# Reading the interface of a minibinder for indole-3-glycerol phosphate synthase

The starting design is a 65-residue, three-helix minibinder set against indole-3-glycerol phosphate synthase from Euryarchaeota, an enzyme of tryptophan biosynthesis.

Target sequence: MILDDIVRSTRERLRDLDQSVVDPDPLPRRSLAAAIRTSSERHAVIAEVKYASPSRGRIHEGCTPEAIAREFVAAGAAGLSVLTEPTYFSGSIENLARVRRAVSVPVLRKDFIVDERQLGETRALGADAVLLIARVLGNRLPAFVDSALALGLEPLVEVHDRDEMERALATNATLIGINNRNLATMTIDLSTTVRLAGAARDAGRVVVSESGIMWPYDVRSLSRHCDAFLIGSALMSARDRRKRLEGFVFA

Starting design: MTEKEEREAIEFIVKKIANQAEKDGGTEEEAIEIAKLLISTFGDRIDFDRAKARLKEALRERAAR

Computed backbone of the complex, before any changes:
């Protein structure tokens, strides 16, 4: 019910897949989990390449997705996240392919994954990791995790609460993303990471804190509870993206 | 994101959600849950209460035409 519109929109898009963005000679896979675990930077940051504004339909005028990606890598990002959701947030799978070819760090696809054909698509575009949202997939989550792993992708399983964390830990996913937005109240609460991370870390998983990380202080206060930070809006709204990202990395 | 940029983003997203709900026969409650997921996943700087208010208004407008 809640996802029927997203599923339908996604399936319409998939029927028209443009083979021009498919990499006929796929690049070697990189591990986002390994990049986080072995990062030499003070803090492991996954930097998100996305629109400046959804209504404008593009990344900043005069900038390409690969130029922004290179900026983020030069600033010390351990990995990148690329928004590909085209309907509501003006993302594109072309941006993902362009970013992946331009950088040497692992690249995560950030989209609503609701159909297993999207996993094959993600692999063909050269992505290294893929977002799987526990709330979206429900009881299909383990099967999608296993399908992603079978394709050589690393699933990043996003959870919002304890029940979703328990479901994620019942899967084979190494990467767990804790979204700090409470879906009942829609408020950002960074203590969500503090409350949920212990179970995942005790189970040997790599924990990424997501949403609402705006300041270097946020990184310092959370760093003993998680292994990495996914940061998007704070970077894309900055006058100097490199300098802003360095602030998080060296926090 | 300036207040102007946020209002434009809300109007863009709300229009897309409302159009899809009308096409699919979706309820207001379903549209609101979609907006929650979209904002939580992709639009963390968008105020949900403002988006919800605009979405309800957009759905009412379509029902009245």
């Amino acid at each position: 019910m809640i996802l029927d519109d997203i599923v339908r929109s996604t399936r319409e898009r998939l029927r028209d897949l443009d083979q021009s963005v498919v990499d006929p000679d796929p690049l070697p896979r990189r591990s986002l989990a390994a990049a986080i675990r072995t990062s030499s930077e003070r803090h492991a940051v996954i930097a998100e390449v996305k629109y400046a504004s959804p209504s404008r339909g593009r990344i900043h005028e005069g900038c390409t997705p690969e130029a922004i990606a290179r900026e983020f890598v030069a600033a010390g990002a351990a990995g990148l996240s690329v928004l590909t959701e085209p309907t509501y947030f003006s993302g594109s799978i072309e941006n993902l392919a362009r970013v992946r070819r331009a950088v040497s760090v692992p690249v995560l696809r950030k989209d609503f994954i609701v159909d297993e054909r999207q996993l094959g698509e993600t692999r063909a575009l050269g992505a290294d990791a893929v977002l799987l949202i526990a709330r979206v997939l429900g009881n299909r989550l383990p099967a999608f995790v296993d399908s992603a792993l079978a394709l050589g992708l690393e699933p990043l399983v996003e959870v919002h609460d304890r029940d979703e964390m328990e479901r994620a830990l019942a899967t084979n996913a190494t990467l767990i993303g804790i979204n700090n937005r409470n879906l009942a109240t829609m408020t950002i609460d960074l203590s969500t990471t503090v409350r949920l991370a212990g179970a995942a870390r005790d189970a040997g998983r790599v924990v990424v804190s997501e949403s609402g990380i705006m300041w270097p202080y946020d990184v310092r206060s959370l760093s003993r509870h998680c292994d990495a930070f996914l940061i998007g809006s704070a970077l894309m709204s900055a006058r100097d993206r490199r300098k802003r990202l360095e602030g998080f990395v060296f926090a | 994101m300036t207040e102007k940029e946020e209002r434009e983003a809300i109007e863009f997203i709300v229009k897309k959600i409302a159009n899809q709900a009308e096409k699919d026969g979706g309820t207001e409650e379903e549209a609101i849950e979609i907006a929650k997921l979209l904002i939580s996943t992709f639009g963390d700087r968008i105020d949900f209460d403002r988006a919800k208010a605009r979405l309800k208004e957009a759905l009412r407008e379509r029902a009245a035409r």

The binder's helix 2 rests L37, L38, T41 and F42 on a largely hydrophobic patch around target F89 and F112. Helix 1 lies along target P54, Y88 and D5, the loop after helix 2 reaches target S233, and helix 3 meets target M186.

Every structure and outcome here comes from a prediction model, and nothing is measured in a laboratory. Each mutant is built from and compared with the template, meaning the best design so far. Replacements are always in the binder.

## L38E and F42K

Q: What happens when L38E and F42K put charges on helix 2?

A: Predicted binding is far weaker. Binder L38 and F42 both lie against target F89 and F112, and the mutant has no reliable placement. Burying charges among aromatic rings is probably costly, though neither replacement is tested alone.

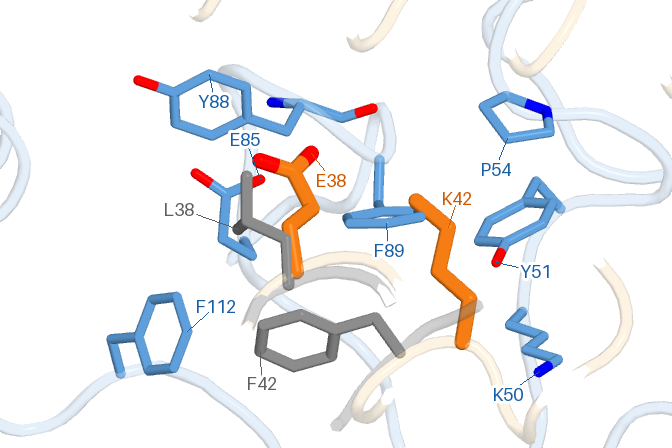
L38E and F42K overlaid near target Y88, F89 and F112, with old side chains gray, new ones orange and target residues blue. Dashes in these pictures mark polar contacts in a single prediction; some don't hold up in repeat predictions, and the text doesn't count them.

## L37D and I39M

Q: How do L37D and I39M fare on the same helix?

A: The mutant ranks far lower. Binder L37 ordinarily covers target F112, R135 and V136, while I39 meets target M186. No dependable pose emerges. Aspartate on a greasy surface is the likelier culprit, but the effects cannot be separated.

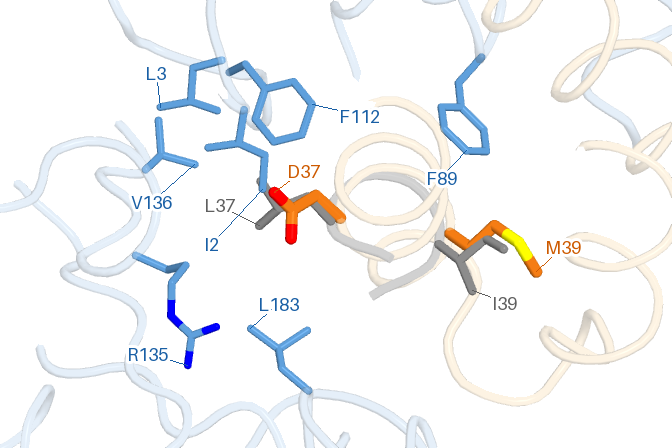
L37D and I39M overlaid near target F112, R135, V136 and L183.

## F48Q

Q: What does F48Q do in helix 3?

A: It is predicted to be very damaging. The original ring leans on target M186, a favorable sulfur-aromatic pairing that polar glutamine presumably cannot match. The mutant's position is uncertain.

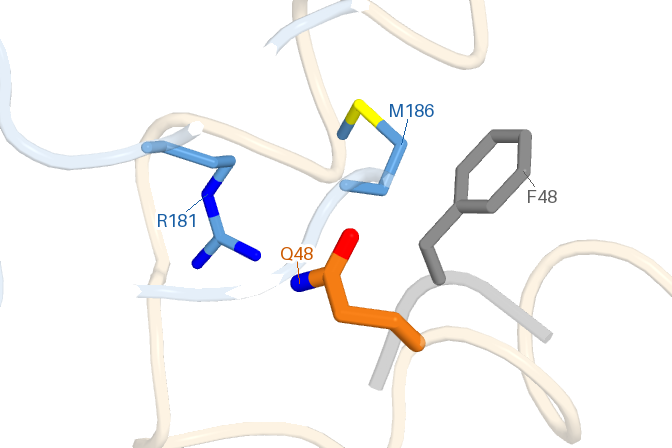
F48Q overlaid beside target R181 and M186.

## E8V

Q: Does E8V, in helix 1, make a difference?

A: Predicted binding is much weaker. Binder E8 only grazes target S55, and the mutant cannot be placed reliably, so the contacts do not explain the drop.

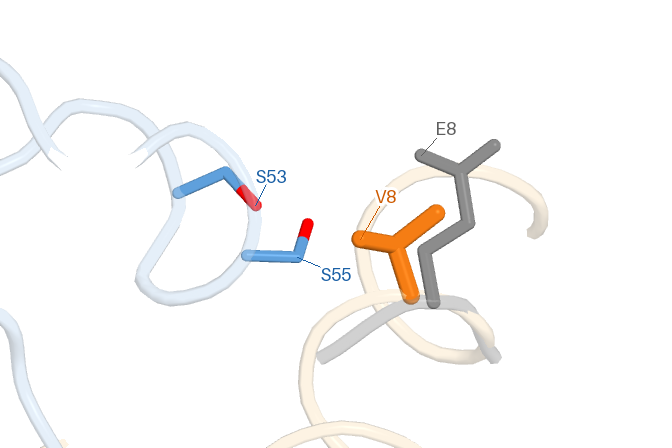
E8V overlaid beside target S53 and S55.

## E5W and I39Q

Q: What comes of pairing E5W in helix 1 with I39Q in helix 2?

A: The pair is predicted to be very harmful. Binder E5 skims target S53 and R56, and I39 rests on target M186. With no trustworthy new pose, both added bulk and lost hydrophobic contact remain plausible causes.

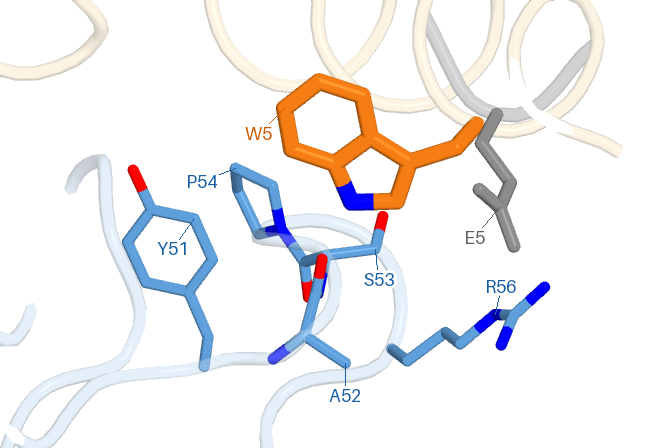
E5W overlaid near target S53, P54 and R56.

## T41K

Q: How does helix 2 respond to T41K?

A: The mutant ranks far lower. Binder T41 nestles against target F112 and I133, with a backbone hydrogen bond to target K110. Lysine yields no convincing pose, perhaps because it is too long and repels that target lysine.

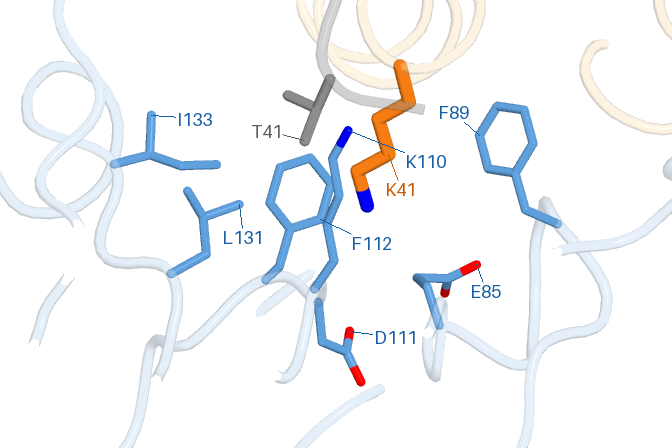
T41K overlaid among target K110, F112 and I133.

## I46V

Q: What follows when I46V trims a loop side chain by one carbon?

A: Predicted binding is far weaker. Binder I46 only brushes target F89 and R181, and the mutant's placement is unresolved. These faint contacts leave the result unexplained, although isoleucine may support the loop's shape.

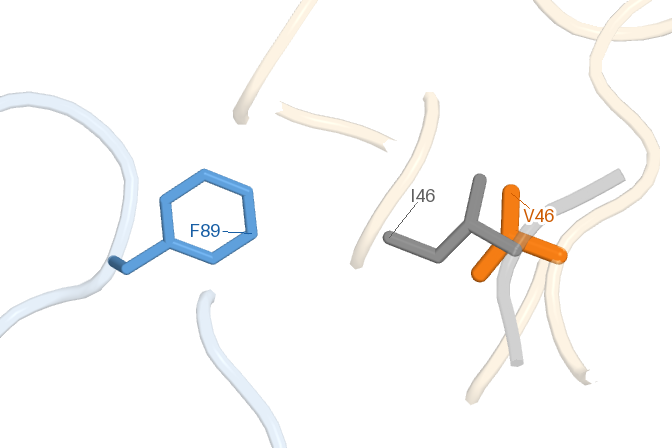
I46V overlaid beside target F89.

## E5W and T41K

Q: How do E5W and T41K behave together?

A: They are predicted to be severely damaging. No credible pose replaces the fit of binder T41 against target F112 and I133. T41K alone already causes a large drop, so the tryptophan's role stays unknown.

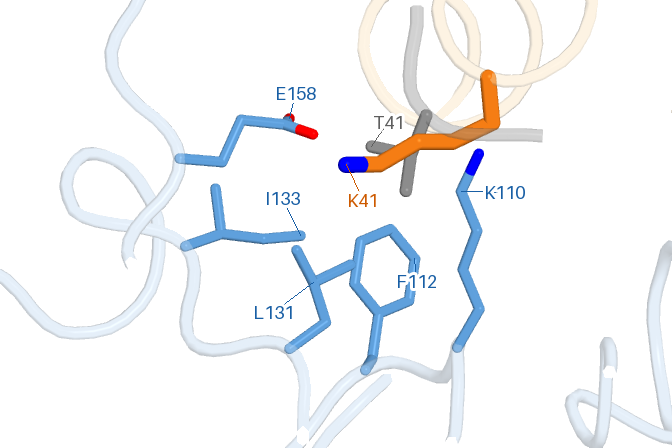
T41K overlaid near target K110, L131 and E158.

## A21H

Q: What is the effect of A21H in helix 1?

A: It is predicted to be harmless, and the template is unchanged. Alanine scarcely reaches target D5 and histidine makes no lasting contact, suggesting that this position contributes little to the interface.

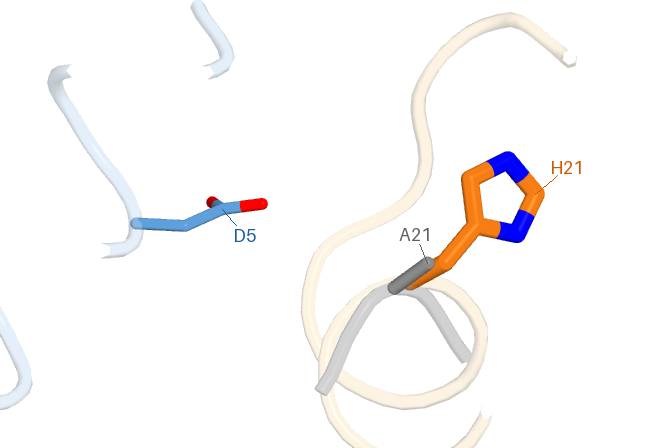
A21H near target D5.

## I34L

Q: Does it matter when I34L moves a side-chain branch in helix 2?

A: The mutant ranks higher and becomes the template. Isoleucine touches target I2 and D5, whereas leucine touches target I2 and I6. Trading a charged neighbor for a hydrophobic one probably suits this nonpolar position.

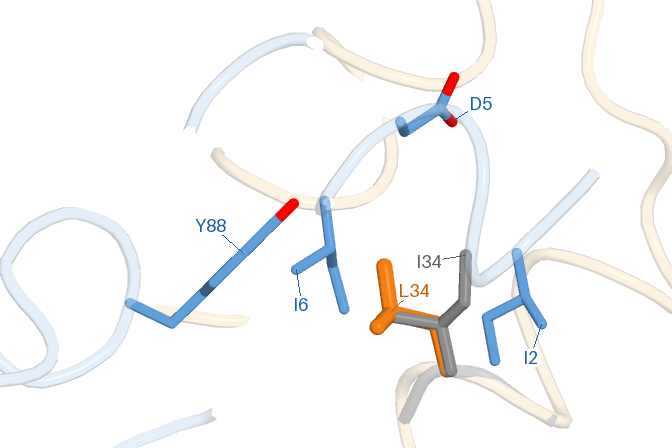
I34L among target I2, D5, I6 and Y88.

## R45G

Q: What happens when R45G removes a loop side chain?

A: Predicted binding is stronger, and R45G is carried forward. Arginine lies against target M214 and S233, while glycine just skims S233. However, binder D44 now packs against target S233 and hydrogen-bonds to its backbone, and binder E8 gains a salt bridge with target R56. Removing the long, positive side chain may let the loop settle.

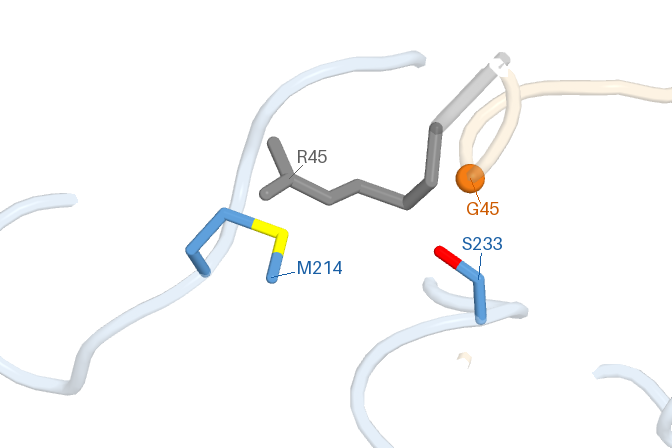
R45G beside target M214 and S233.

## I13M

Q: How does I13M fare in helix 1?

A: It is predicted to be tolerated, but is not kept. Methionine retains the contact with target F89 and loses target P54, while binder L34 and I46 pick up target Y88 and F89, respectively. These shifts may cancel out.

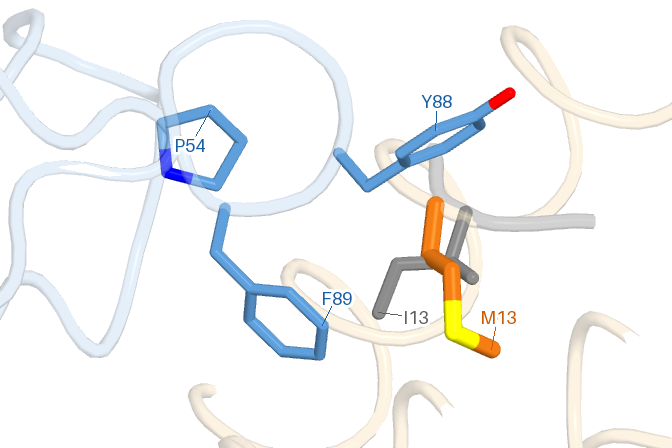
I13M near target P54, Y88 and F89.

## G45D

Q: What does G45D do to the loop?

A: The ranking is about the same, so glycine stays. Aspartate rests on target S233, while binder D44 loses some contact there and gains a backbone hydrogen bond to target R181. The position apparently accepts a short side chain as readily as none.

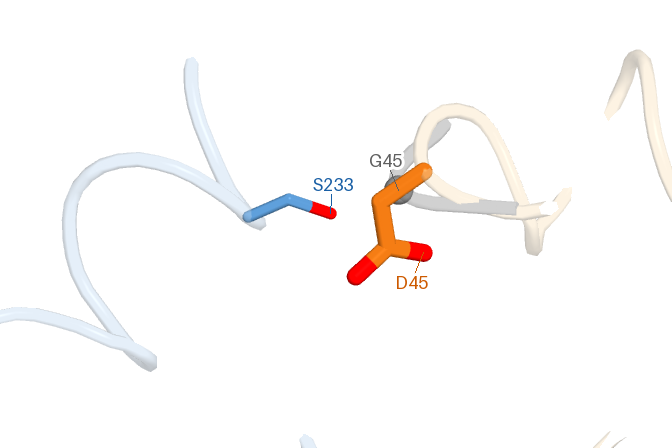
G45D beside target S233.

## E33I and F48N

Q: What results from E33I in helix 2 with F48N in helix 3?

A: The mutant ranks far lower. The positions keep their respective partners, target I2 and M186, and only binder I13's contact with target P54 disappears, which hardly explains the fall. The F48Q result casts suspicion on losing the ring, without clearing E33I.

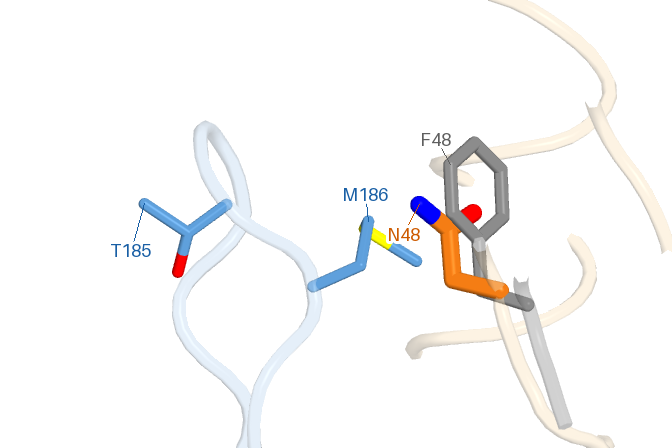
F48N beside target T185 and M186.

## D44E

Q: What changes when D44E lengthens the loop's acid?

A: Predicted binding holds about level, and the template keeps aspartate. Both acids hydrogen-bond to target S233. Glutamate gives up a salt bridge with target K50 but reaches target R181, S211 and G212, apparently an even trade.

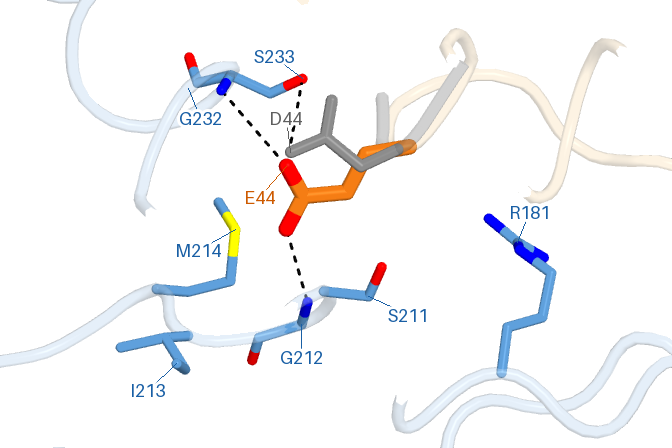
D44E among target R181, S211, G212 and S233.

## K16G and G26M

Q: How do K16G in helix 1 and G26M in the following loop fare?

A: They are predicted to be advantageous, and both join the template. Position 16 largely releases target Y88, while methionine reaches target D5 from a position with no steady partner before. Binder F12 shifts from target S55 to F89 and S90. A salt bridge forms between binder K23 and target E12 as the one from binder E8 to target R56 breaks. Helix 1 may be reseating, but neither replacement can be credited alone.

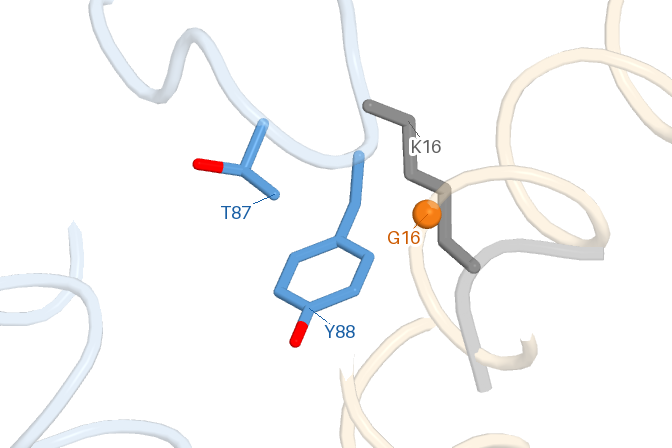
K16G beside target T87 and Y88.

## G16M and G45H

Q: What if G16M and G45H give two glycines side chains?

A: Predicted binding is much weaker. Methionine gains a firmer contact with target Y88 and histidine hydrogen-bonds to target S233, yet binder F12 leaves target F89 and S90, and binder K23 loses its salt bridge. Bulk at either site may displace more useful contacts.

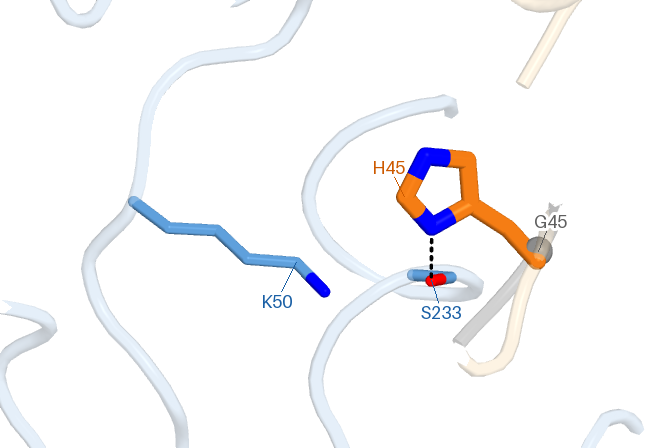
G45H near target K50 and S233.

## I13M and Q20A

Q: What happens when I13M accompanies Q20A in helix 1?

A: The mutant ranks higher, and both are kept. Position 13 still meets target F89, and alanine sits against target D5, which glutamine only grazes. Binder S40 and T41 gain hydrogen bonds to target H160 and K110, although contacts from binder K23, M26 and L34 to target E12, D5 and I6 lapse. I13M's earlier neutrality points toward Q20A, but that test uses a different template.

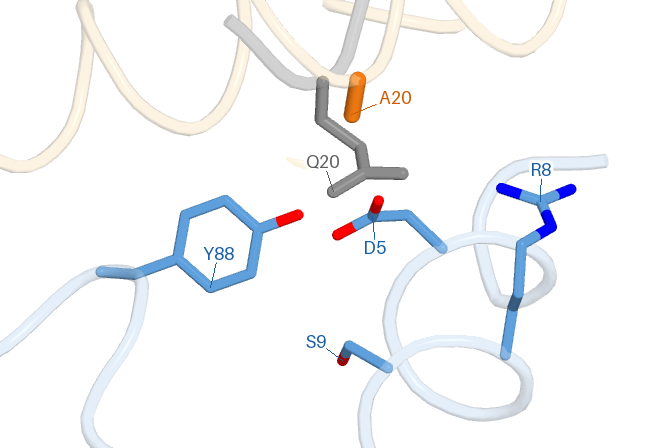
Q20A near target D5, R8, S9 and Y88.

## What this target wants from a binder

The best design overall carries I13M, K16G, Q20A, G26M, I34L and R45G. It ranks far higher than the start, with a confidently predicted interface.

Final design: MTEKEEREAIEFMVKGIANAAEKDGMTEEEAIELAKLLISTFGDGIDFDRAKARLKEALRERAAR

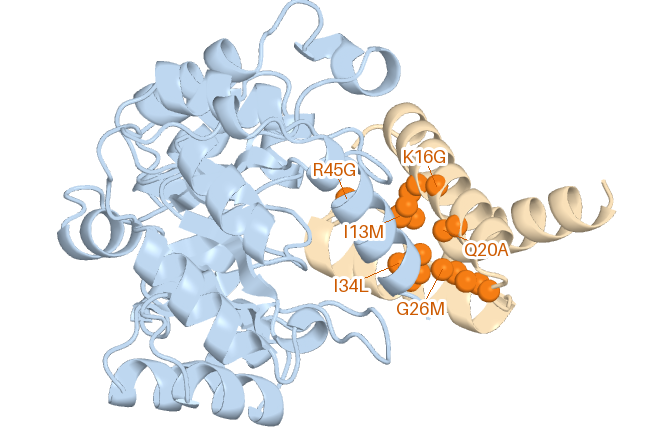
The whole final complex, with the target pale blue, the binder pale orange and side chains that differ from the start as orange spheres.

The predictions favor a hydrophobic face on helix 2, with binder L34, L37, L38 and F42 covering target Y88, F89, F112 and V136. Binder F12, M13 and I17 extend this cover from helix 1, while I39 and aromatic F48 meet target M186.

Polar contacts complete the modelled site. The binder's small S40 and T41 hydrogen-bond to target H160, N179 and K110, and either acid at binder position 44 engages target S233. Glycine or aspartate suits position 45, and the best design has small residues at 16 and 20 and methionine at 26, though these three are tested only in combinations.

The predictions disfavor charges on the hydrophobic face, polar amides at position 48 and added bulk at 16 and 45 together. They also favor keeping binder E8 and I46 over valine, a reminder that light contact with the target does not make a residue dispensable.